Researcher: The target is an HMA domain-containing protein from Neisseriales, possibly just one domain of it: MYTLQVDNIGCGSCVAKINQALKDLDSQASVDIDRTSGRASIRTDEALQTVCELLTEMGYPARPA

The starting binder is an antibody Fv: VH: QVQLVQSGAEVKKPGSSVKVSCKASGGKISVYYISWVRQAPGQGLEWMGWINSNIGKPNYAQKFQGRVIITADESSNTAYMELNSLKSEDTAVYYCAKILIQVDLTSGSYNVAGLDIWGQGTMVTVSS VL: DIVLTQTPLSLPVSLGDQASISCRSSQSLLASNGNNLLHWYLQKPGQSPKLLIYKASNRFSGVPDRFSGSGSGTDFTLKISRVEAEDLGVYFCSQSLQKYRTTFGAGTKLELK

The two are predicted to dock like this:
């Protein structure tokens, strides 16, 4: 379970894109993102480094909260 | 591992336009920043601009502002670079490349760490 | 505008030689997080450039340990401990201090004497 700060979440489709990308990385991932704050709770077996780099490469800079 | 495959060589006349495609395979174009770089025969590398489909607007090098259009199409998994009003000095190999990003978990900052995956290049020759 | 100056522009070698290539930046490439944002590429004849060294001294995946990078701030060096035939080509440095906007050095051609 990771708690992240995710930047550049400007639209409703951003959350859907992030969710799909994390499911593609780990089909068992669960993701809860507050669009307003950018706060994300992510449950996955993937490394925190990998998750943060994936989101940042998508244009959504992500760091541990 | 993602691969970038570009469209074939083109011969163009001065004043015309060219549109080079860059198709991702083994990954989705929508999860990358894609950079465009060209190389005139026997010359060095020249950065043209970048795009990320999730951010929307591309960014261009000042030299190409007004002549270059960089786009991405998620449905075809392809990025494009169009260069208008071609001149003989635009004769070059055009590359697309993926930007490598690294996050520092301790500081929460990130850096661009170069271009880690390159397309094979597309030769564009501009001659009368 | 960050200018990268490579020296030499041409480096004739014999196989087995040690080779050293310099890249000097008009501005410090040391980011606030302590990383030197200078990268090295090799372009072999007829091929696309390939990333060799990122952030001054880190070898990219699959790059042999005979390649090493060093330097900080404005002055950077790429060394090859023993040149092999597959190392011949043009070496470029680049910077990413301006994030996604980049500039390249003019290149150094490593070629047989």
């Amino acid at each position: 379970m990771y708690t992240l700060q995710v930047d550049n979440i400007g639209c409703g489709s951003c959350v859907a894109k992030i969710n799909q990308a994390l499911k593609d990385l780990d089909s068992q991932a669960s993701v809860d993102i507050d669009r307003t704050s950018g706060r994300a709770s992510i449950r996955t077996d993937e490394a925190l480094q990998t998750v943060c780099e994936l989101l940042t490469e998508m244009g959504y800079p992500a760091r541990p909260a | 591992q993602v691969q970038l495959v570009q469209s074939g060589a083109e011969v163009k006349k001065p004043g015309s336009s060219v549109k080079v495609s860059c198709k991702a395979s083994g990954g989705k174009i929508s999860v990358y920043y894609i950079s465009w770089v060209r190389q005139a025969p026997g010359q060095g590398l020249e950065w043209m601009g970048w795009i990320n489909s999730n951010i929307g607007k591309p960014n261009y090098a000042q030299k190409f502002q007004g002549r270059v259009i960089i786009t991405a199409d998620e449905s075809s998994n392809t990025a494009y670079m169009e260069l208008n009003s071609l001149k003989s000095e635009d004769t070059a190999v055009y590359y697309c490349a993926k930007i490598l990003i690294q996050v520092d978990l301790t500081s929460g900052s990130y850096n661009v760490a170069g271009l880690d995956i390159w397309g094979q290049g597309t030769m564009v020759t501009v001659s009368s | 505008d960050i200018v990268l100056t490579q020296t030499p522009l041409s480096l004739p070698v014999s196989l087995g030689d040690q080779a050293s290539i310099s890249c000097r930046s008009s501005q410090s490439l040391l980011a606030s997080n302590g990383n030197n944002l200078l990268h090295w590429y090799l372009q072999k004849p007829g091929q696309s450039p390939k990333l060799l060294i990122y952030k001054a001294s880190n070898r990219f995946s699959g790059v042999p340990d005979r390649f090493s990078g060093s330097g900080s701030g404005t002055d950077f060096t790429l060394k090859i401990s023993r040149v092999e035939a597959e190392d011949l080509g043009v070496y470029f440095c680049s910077q990413s201090l301006q994030k996604y906007r980049t500039t390249f050095g003019a290149g150094t051609k490593l070629e047989l004497k």

Where do they meet?

Modeller: Mainly along the target's helix around L48 to M58 and the following loop, G59 to P61, with K17 and D24 on another helix. The heavy chain makes the contacts, chiefly through its three CDR loops. H: and L: mark the binder's heavy and light chains, each numbered sequentially, and unprefixed residues are the target's. Every structure and change in binding here is computed, not measured.

Researcher: With the starting binder as the working design, what is your estimate for the first trial, H:I101R+H:Y110N?

Modeller: Binding weakens greatly, by this estimate. In CDR-H3, H:I101 rests against target T56 and E57, and H:Y110 against T56 and P61. The variant has no reliable placement on the target. Replacing both with polar side chains may strip away the cover around T56.

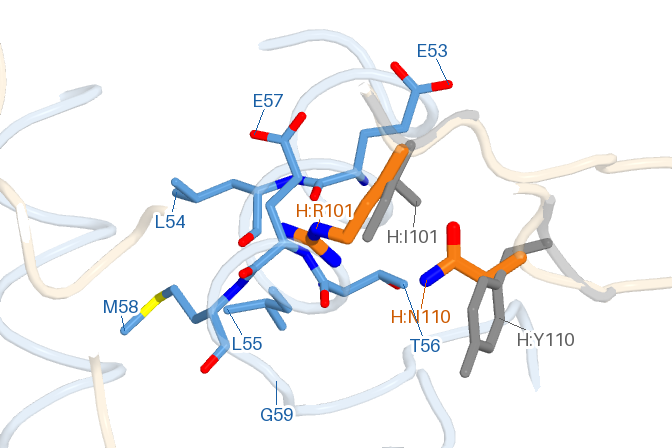
H:I101R+H:Y110N laid onto the earlier pose near target T56 and E57, with old side chains gray, new ones orange and target residues blue. The close-ups each come from a single predicted structure, whose polar contacts are dashed; a bond that most other predictions lack is treated as absent in the text.

Researcher: Would H:N52I+H:V103S tighten or loosen the grip?

Modeller: Loosen it sharply, in the prediction, leaving the pose uncertain. H:N52 in CDR-H2 hydrogen-bonds to the backbone of target E57 and M58, which an isoleucine side chain cannot do. H:V103 in CDR-H3 lies against C52, E53 and T56, where serine offers less nonpolar surface. Either loss could be responsible.

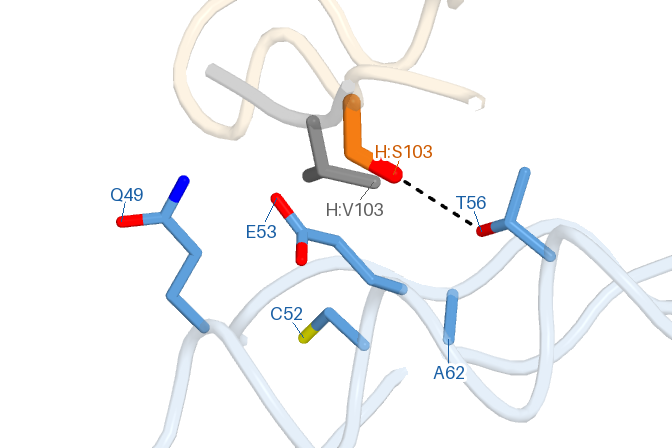
H:V103S beside target Q49, C52, E53 and T56.

Researcher: Could H:Y32H+H:N54S cost the binder some grip?

Modeller: Yes, a great deal is the prediction, and no dependable pose emerges. H:Y32 in CDR-H1 only grazes target E57. H:N54 in CDR-H2 hydrogen-bonds to K17 and the M58 backbone while touching Y60. Serine may be too short to bridge these, though its effect is not isolated.

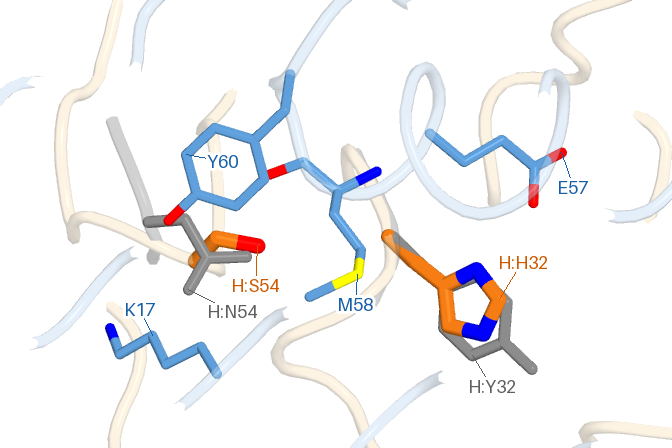
H:Y32H+H:N54S laid onto the earlier pose, with target K17, E57, M58 and Y60.

Researcher: How does H:Y33N+H:I101N compare with the working design?

Modeller: It is predicted to bind far more weakly, with no settled position. The H:Y33 ring in CDR-H1 covers target E57 and G59, while H:I101 meets T56 and E57. Two small amides probably cannot replace that surface.

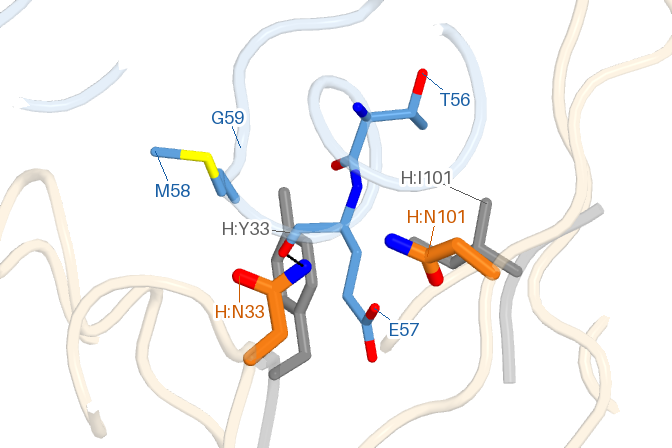
H:Y33N+H:I101N near target T56, E57 and G59.

Researcher: Does H:V31A strengthen, weaken or preserve binding?

Modeller: It weakens it greatly, by this estimate. H:V31 in CDR-H1 nestles against the hydrophobic target residues L54 and M58. Removing just two methyl groups leaves the complex without a trustworthy pose, suggesting that this spot needs more bulk than alanine supplies.

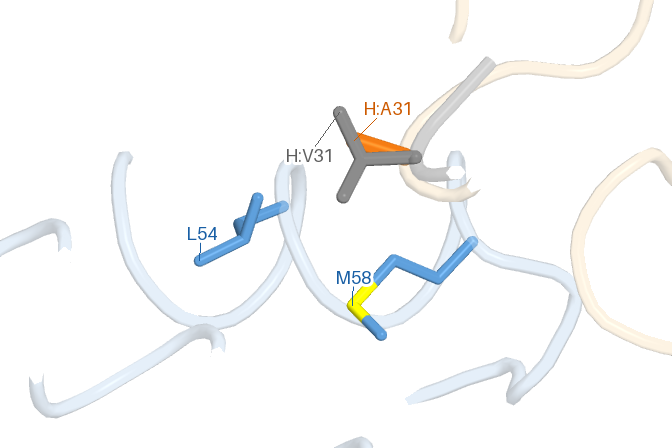
H:V31A beside target L54 and M58.

Researcher: Is the grip tighter or looser with H:V103H?

Modeller: Much looser, as modelled, and its placement is unclear. Besides its side-chain packing, H:V103 makes backbone hydrogen bonds to target Q49 and E53. Those hold it close to the helix, where a larger, polar ring may not fit.

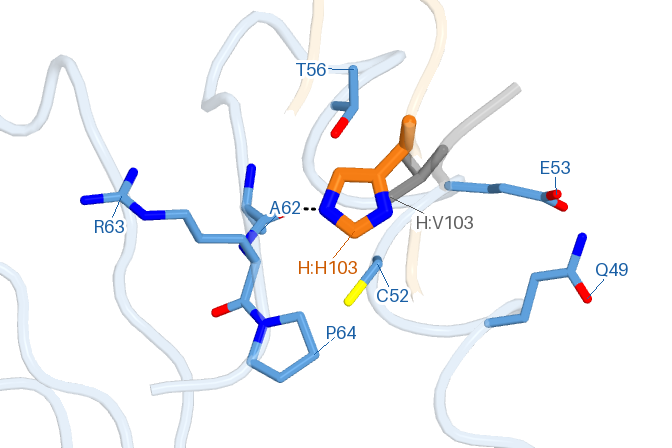
H:V103H among target Q49, C52, E53 and T56.

Researcher: Might H:I101Y+H:G108S give up any grip?

Modeller: Yes, the expected loss is large, and the binding geometry is unresolved. Tyrosine may crowd the space H:I101 fills by target T56 and E57. H:G108 only brushes R63, but replacing a glycine could also restrict the shape of CDR-H3.

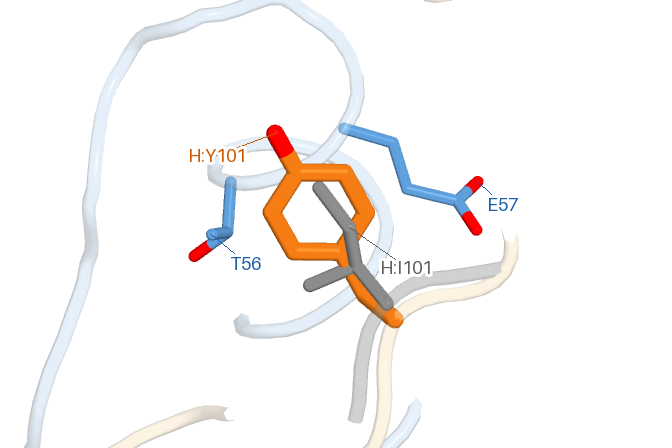
H:I101Y laid onto the earlier pose beside target T56 and E57.

Researcher: Describe how H:I55P binds relative to the working design.

Modeller: Far more weakly, in the prediction, without a credible pose. H:I55 in CDR-H2 leans on target G59. Proline changes that surface, removes a backbone NH and constrains the loop, possibly disturbing the hydrogen bonds from nearby H:N52 and H:N54.

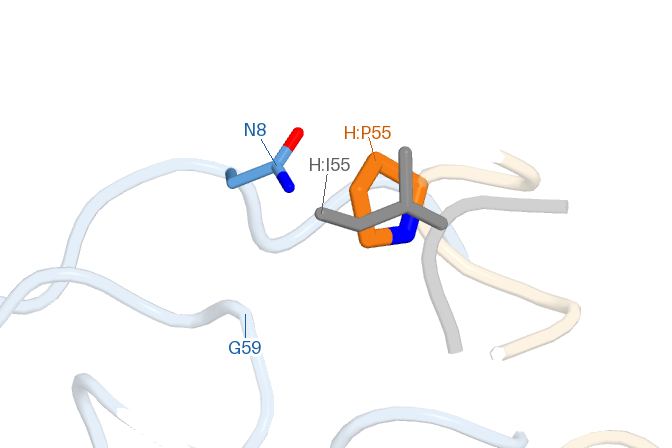
H:I55P near target N8 and G59.

Researcher: What is your best estimate for H:N52M+H:K98I?

Modeller: Predicted binding weakens greatly, and no firm placement remains. H:K98 in CDR-H3 forms a salt bridge with target E57, and H:N52 bonds to the backbone of E57 and M58. Both replacements are nonpolar, so they plausibly leave those target groups without partners.

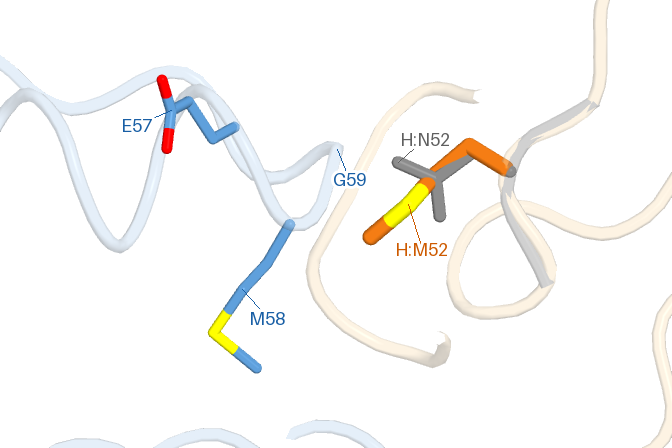
H:N52M laid onto the earlier pose near target E57, M58 and G59.

Researcher: Would H:V31T+H:Q102N tighten or loosen the grip?

Modeller: Loosen it considerably, as computed. Threonine at H:31 keeps the contact with target M58 but not L54. In CDR-H3, H:Q102 scarcely reaches E53, whereas asparagine hydrogen-bonds to it. These modest changes do not explain so large a drop, and a new hydrogen bond is evidently no guarantee of improvement.

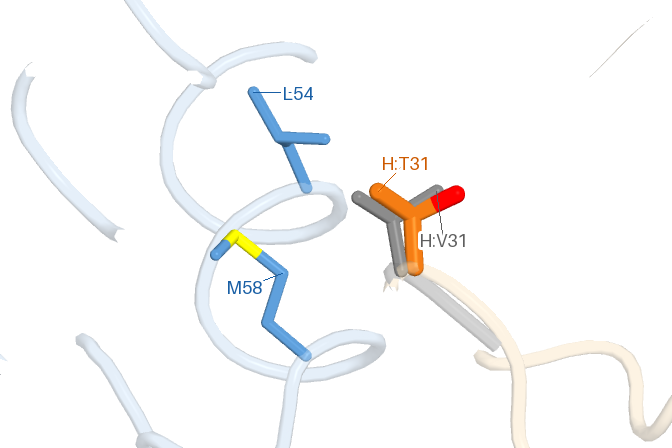
H:V31T beside target L54 and M58.

Researcher: Could H:L100R cost some grip?

Modeller: No, the predicted grip tightens. H:L100 in CDR-H3 has no lasting target contact. Arginine just reaches target E57, and neighbouring H:I101 gains a backbone hydrogen bond to that residue. The positive charge may suit this acidic patch or help position the loop, though no new salt bridge appears. This becomes the working design.

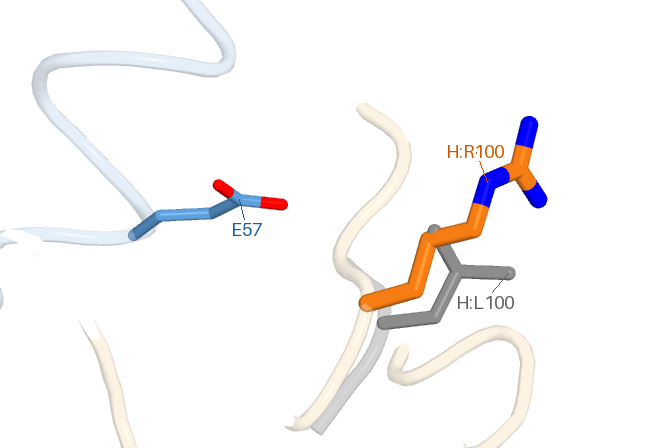
H:L100R near target E57.

Researcher: How does H:Y32W+H:V103I compare with that design?

Modeller: It is expected to bind more weakly. Tryptophan, like tyrosine, only skims target E57. Isoleucine keeps the backbone bonds to Q49 and E53 and still rests on C52 and E53, but trades T56 for packing against Q49 and R63. That shift may be a poorer fit, though the tryptophan could also contribute.

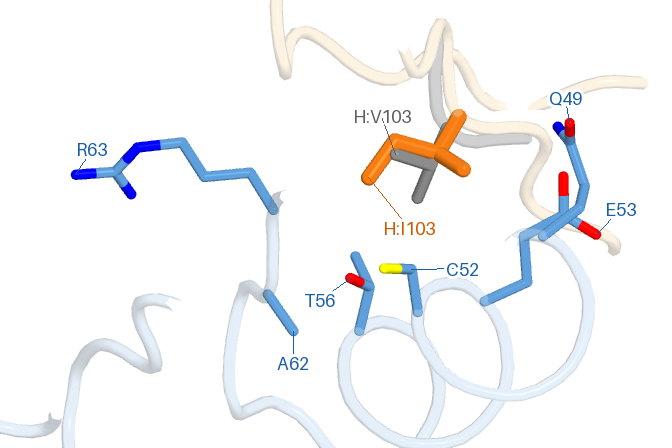
H:V103I among target Q49, C52, E53, T56 and R63.

Researcher: By your estimate, does H:Y33K strengthen, weaken or preserve binding?

Modeller: It weakens it, by this estimate. Lysine hydrogen-bonds to the target's E57 backbone but gives up the ring's packing on E57 and G59. H:N52 also loses both its backbone partners, and H:N54 its bond to K17. The tyrosine therefore seems to help keep CDR-H2 seated.

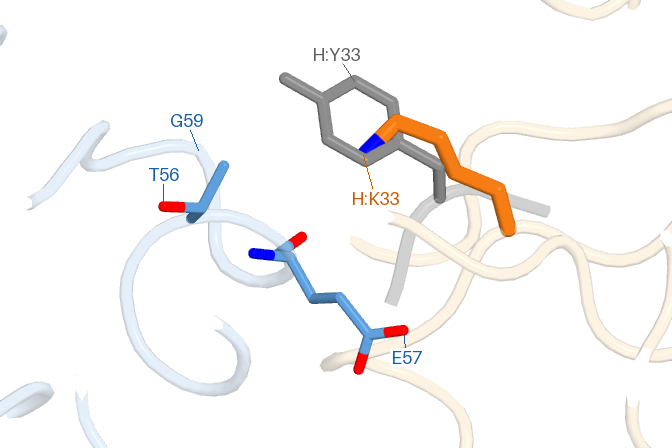
H:Y33K near target T56, E57 and G59.

Researcher: Is the grip tighter or looser with H:V31T+L:K99L?

Modeller: Tighter, as predicted, and both swaps join H:L100R in the working design. H:V31 by now touches only target M58, and the similarly shaped threonine does the same. L:99 in CDR-L3 makes no persistent contact as lysine or leucine. The contacts do not explain the gain, and neither swap can be credited alone. Still, threonine is tolerated here, so the earlier drop may reflect H:Q102N or the different background.

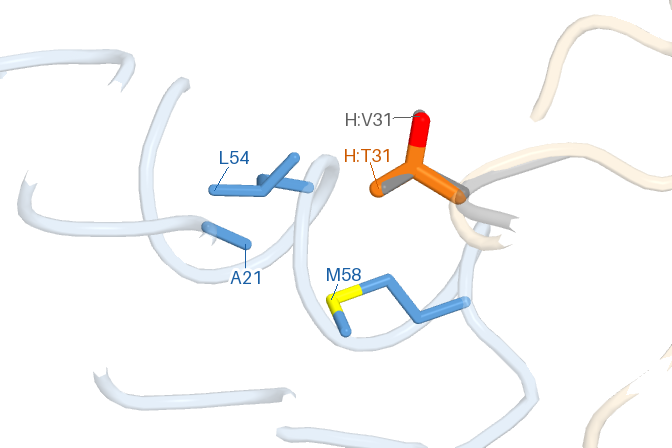
H:V31T near target A21, L54 and M58.

Researcher: Might H:S53T+H:V112Y cost any grip?

Modeller: Yes, the modelled grip loosens greatly. Neither H:53 in CDR-H2 nor H:112 in CDR-H3 touches the target consistently, before or after. The added bulk could distort the binding loops, but the contacts offer no explanation.

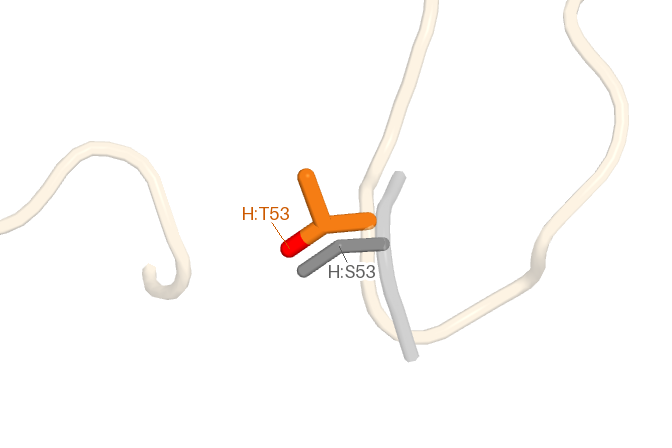
H:S53T, with no target residue close enough to be drawn.

Researcher: Describe how H:Y33H+H:N54R binds compared with the working design.

Modeller: Far more weakly, in the prediction, with its pose in doubt. Histidine offers a smaller ring over target E57 and G59. Arginine replaces the compact amide bridging K17 and the M58 backbone, and could be repelled by K17. Neither swap carries forward.

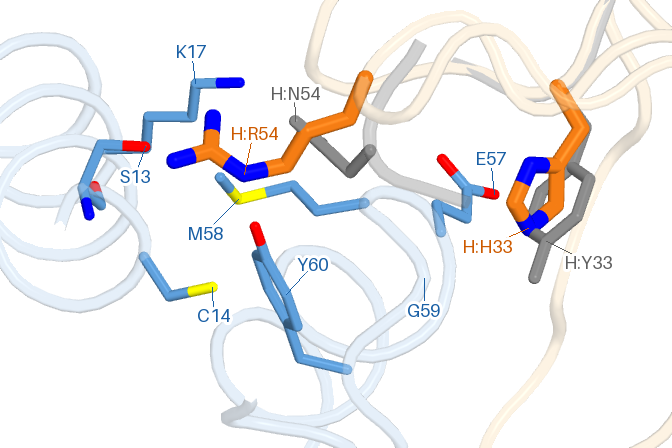
H:Y33H+H:N54R laid onto the earlier pose near target K17, E57, M58, G59 and Y60.

Researcher: Which design comes out best overall?

Modeller: The one carrying H:V31T+H:L100R+L:K99L, which has a confidently modelled interface and is predicted to bind better than the start: VH: QVQLVQSGAEVKKPGSSVKVSCKASGGKISTYYISWVRQAPGQGLEWMGWINSNIGKPNYAQKFQGRVIITADESSNTAYMELNSLKSEDTAVYYCAKIRIQVDLTSGSYNVAGLDIWGQGTMVTVSS VL: DIVLTQTPLSLPVSLGDQASISCRSSQSLLASNGNNLLHWYLQKPGQSPKLLIYKASNRFSGVPDRFSGSGSGTDFTLKISRVEAEDLGVYFCSQSLQLYRTTFGAGTKLELK

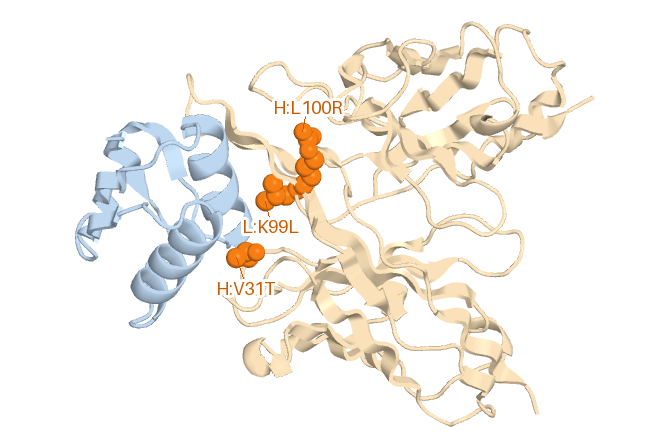
The whole final complex, target pale blue and binder pale orange, with side chains that differ from the start as orange spheres.

Researcher: What does this target want from a binder?

Modeller: The predictions favor close cover of the target's T56 to P61 stretch, with partners for E57 and the exposed backbone. That means tyrosine at H:33, asparagines at H:52 and H:54, and positive charge near E57 from H:K98 and H:R100. They favor branched side chains against the target's surface: valine or threonine at H:31, isoleucine at H:55 and H:101, and valine at H:103, with H:Y110 over T56 and P61. For H:52, H:54, H:98, H:101 and H:110, the evidence comes only from paired swaps.

H:L105 against target L48, Q49, C52 and P64 also persists, as do the salt bridges from H:K28 to D24 and H:E74 to K17, though none is tested by a swap.

The predictions argue against shrinking H:31 to alanine, enlarging H:103, putting proline at H:55, or trading the H:33 ring for a single hydrogen bond. The gains come from swaps that leave the main contacts intact, but even positions away from the target need care, since swaps there can bring large predicted losses too.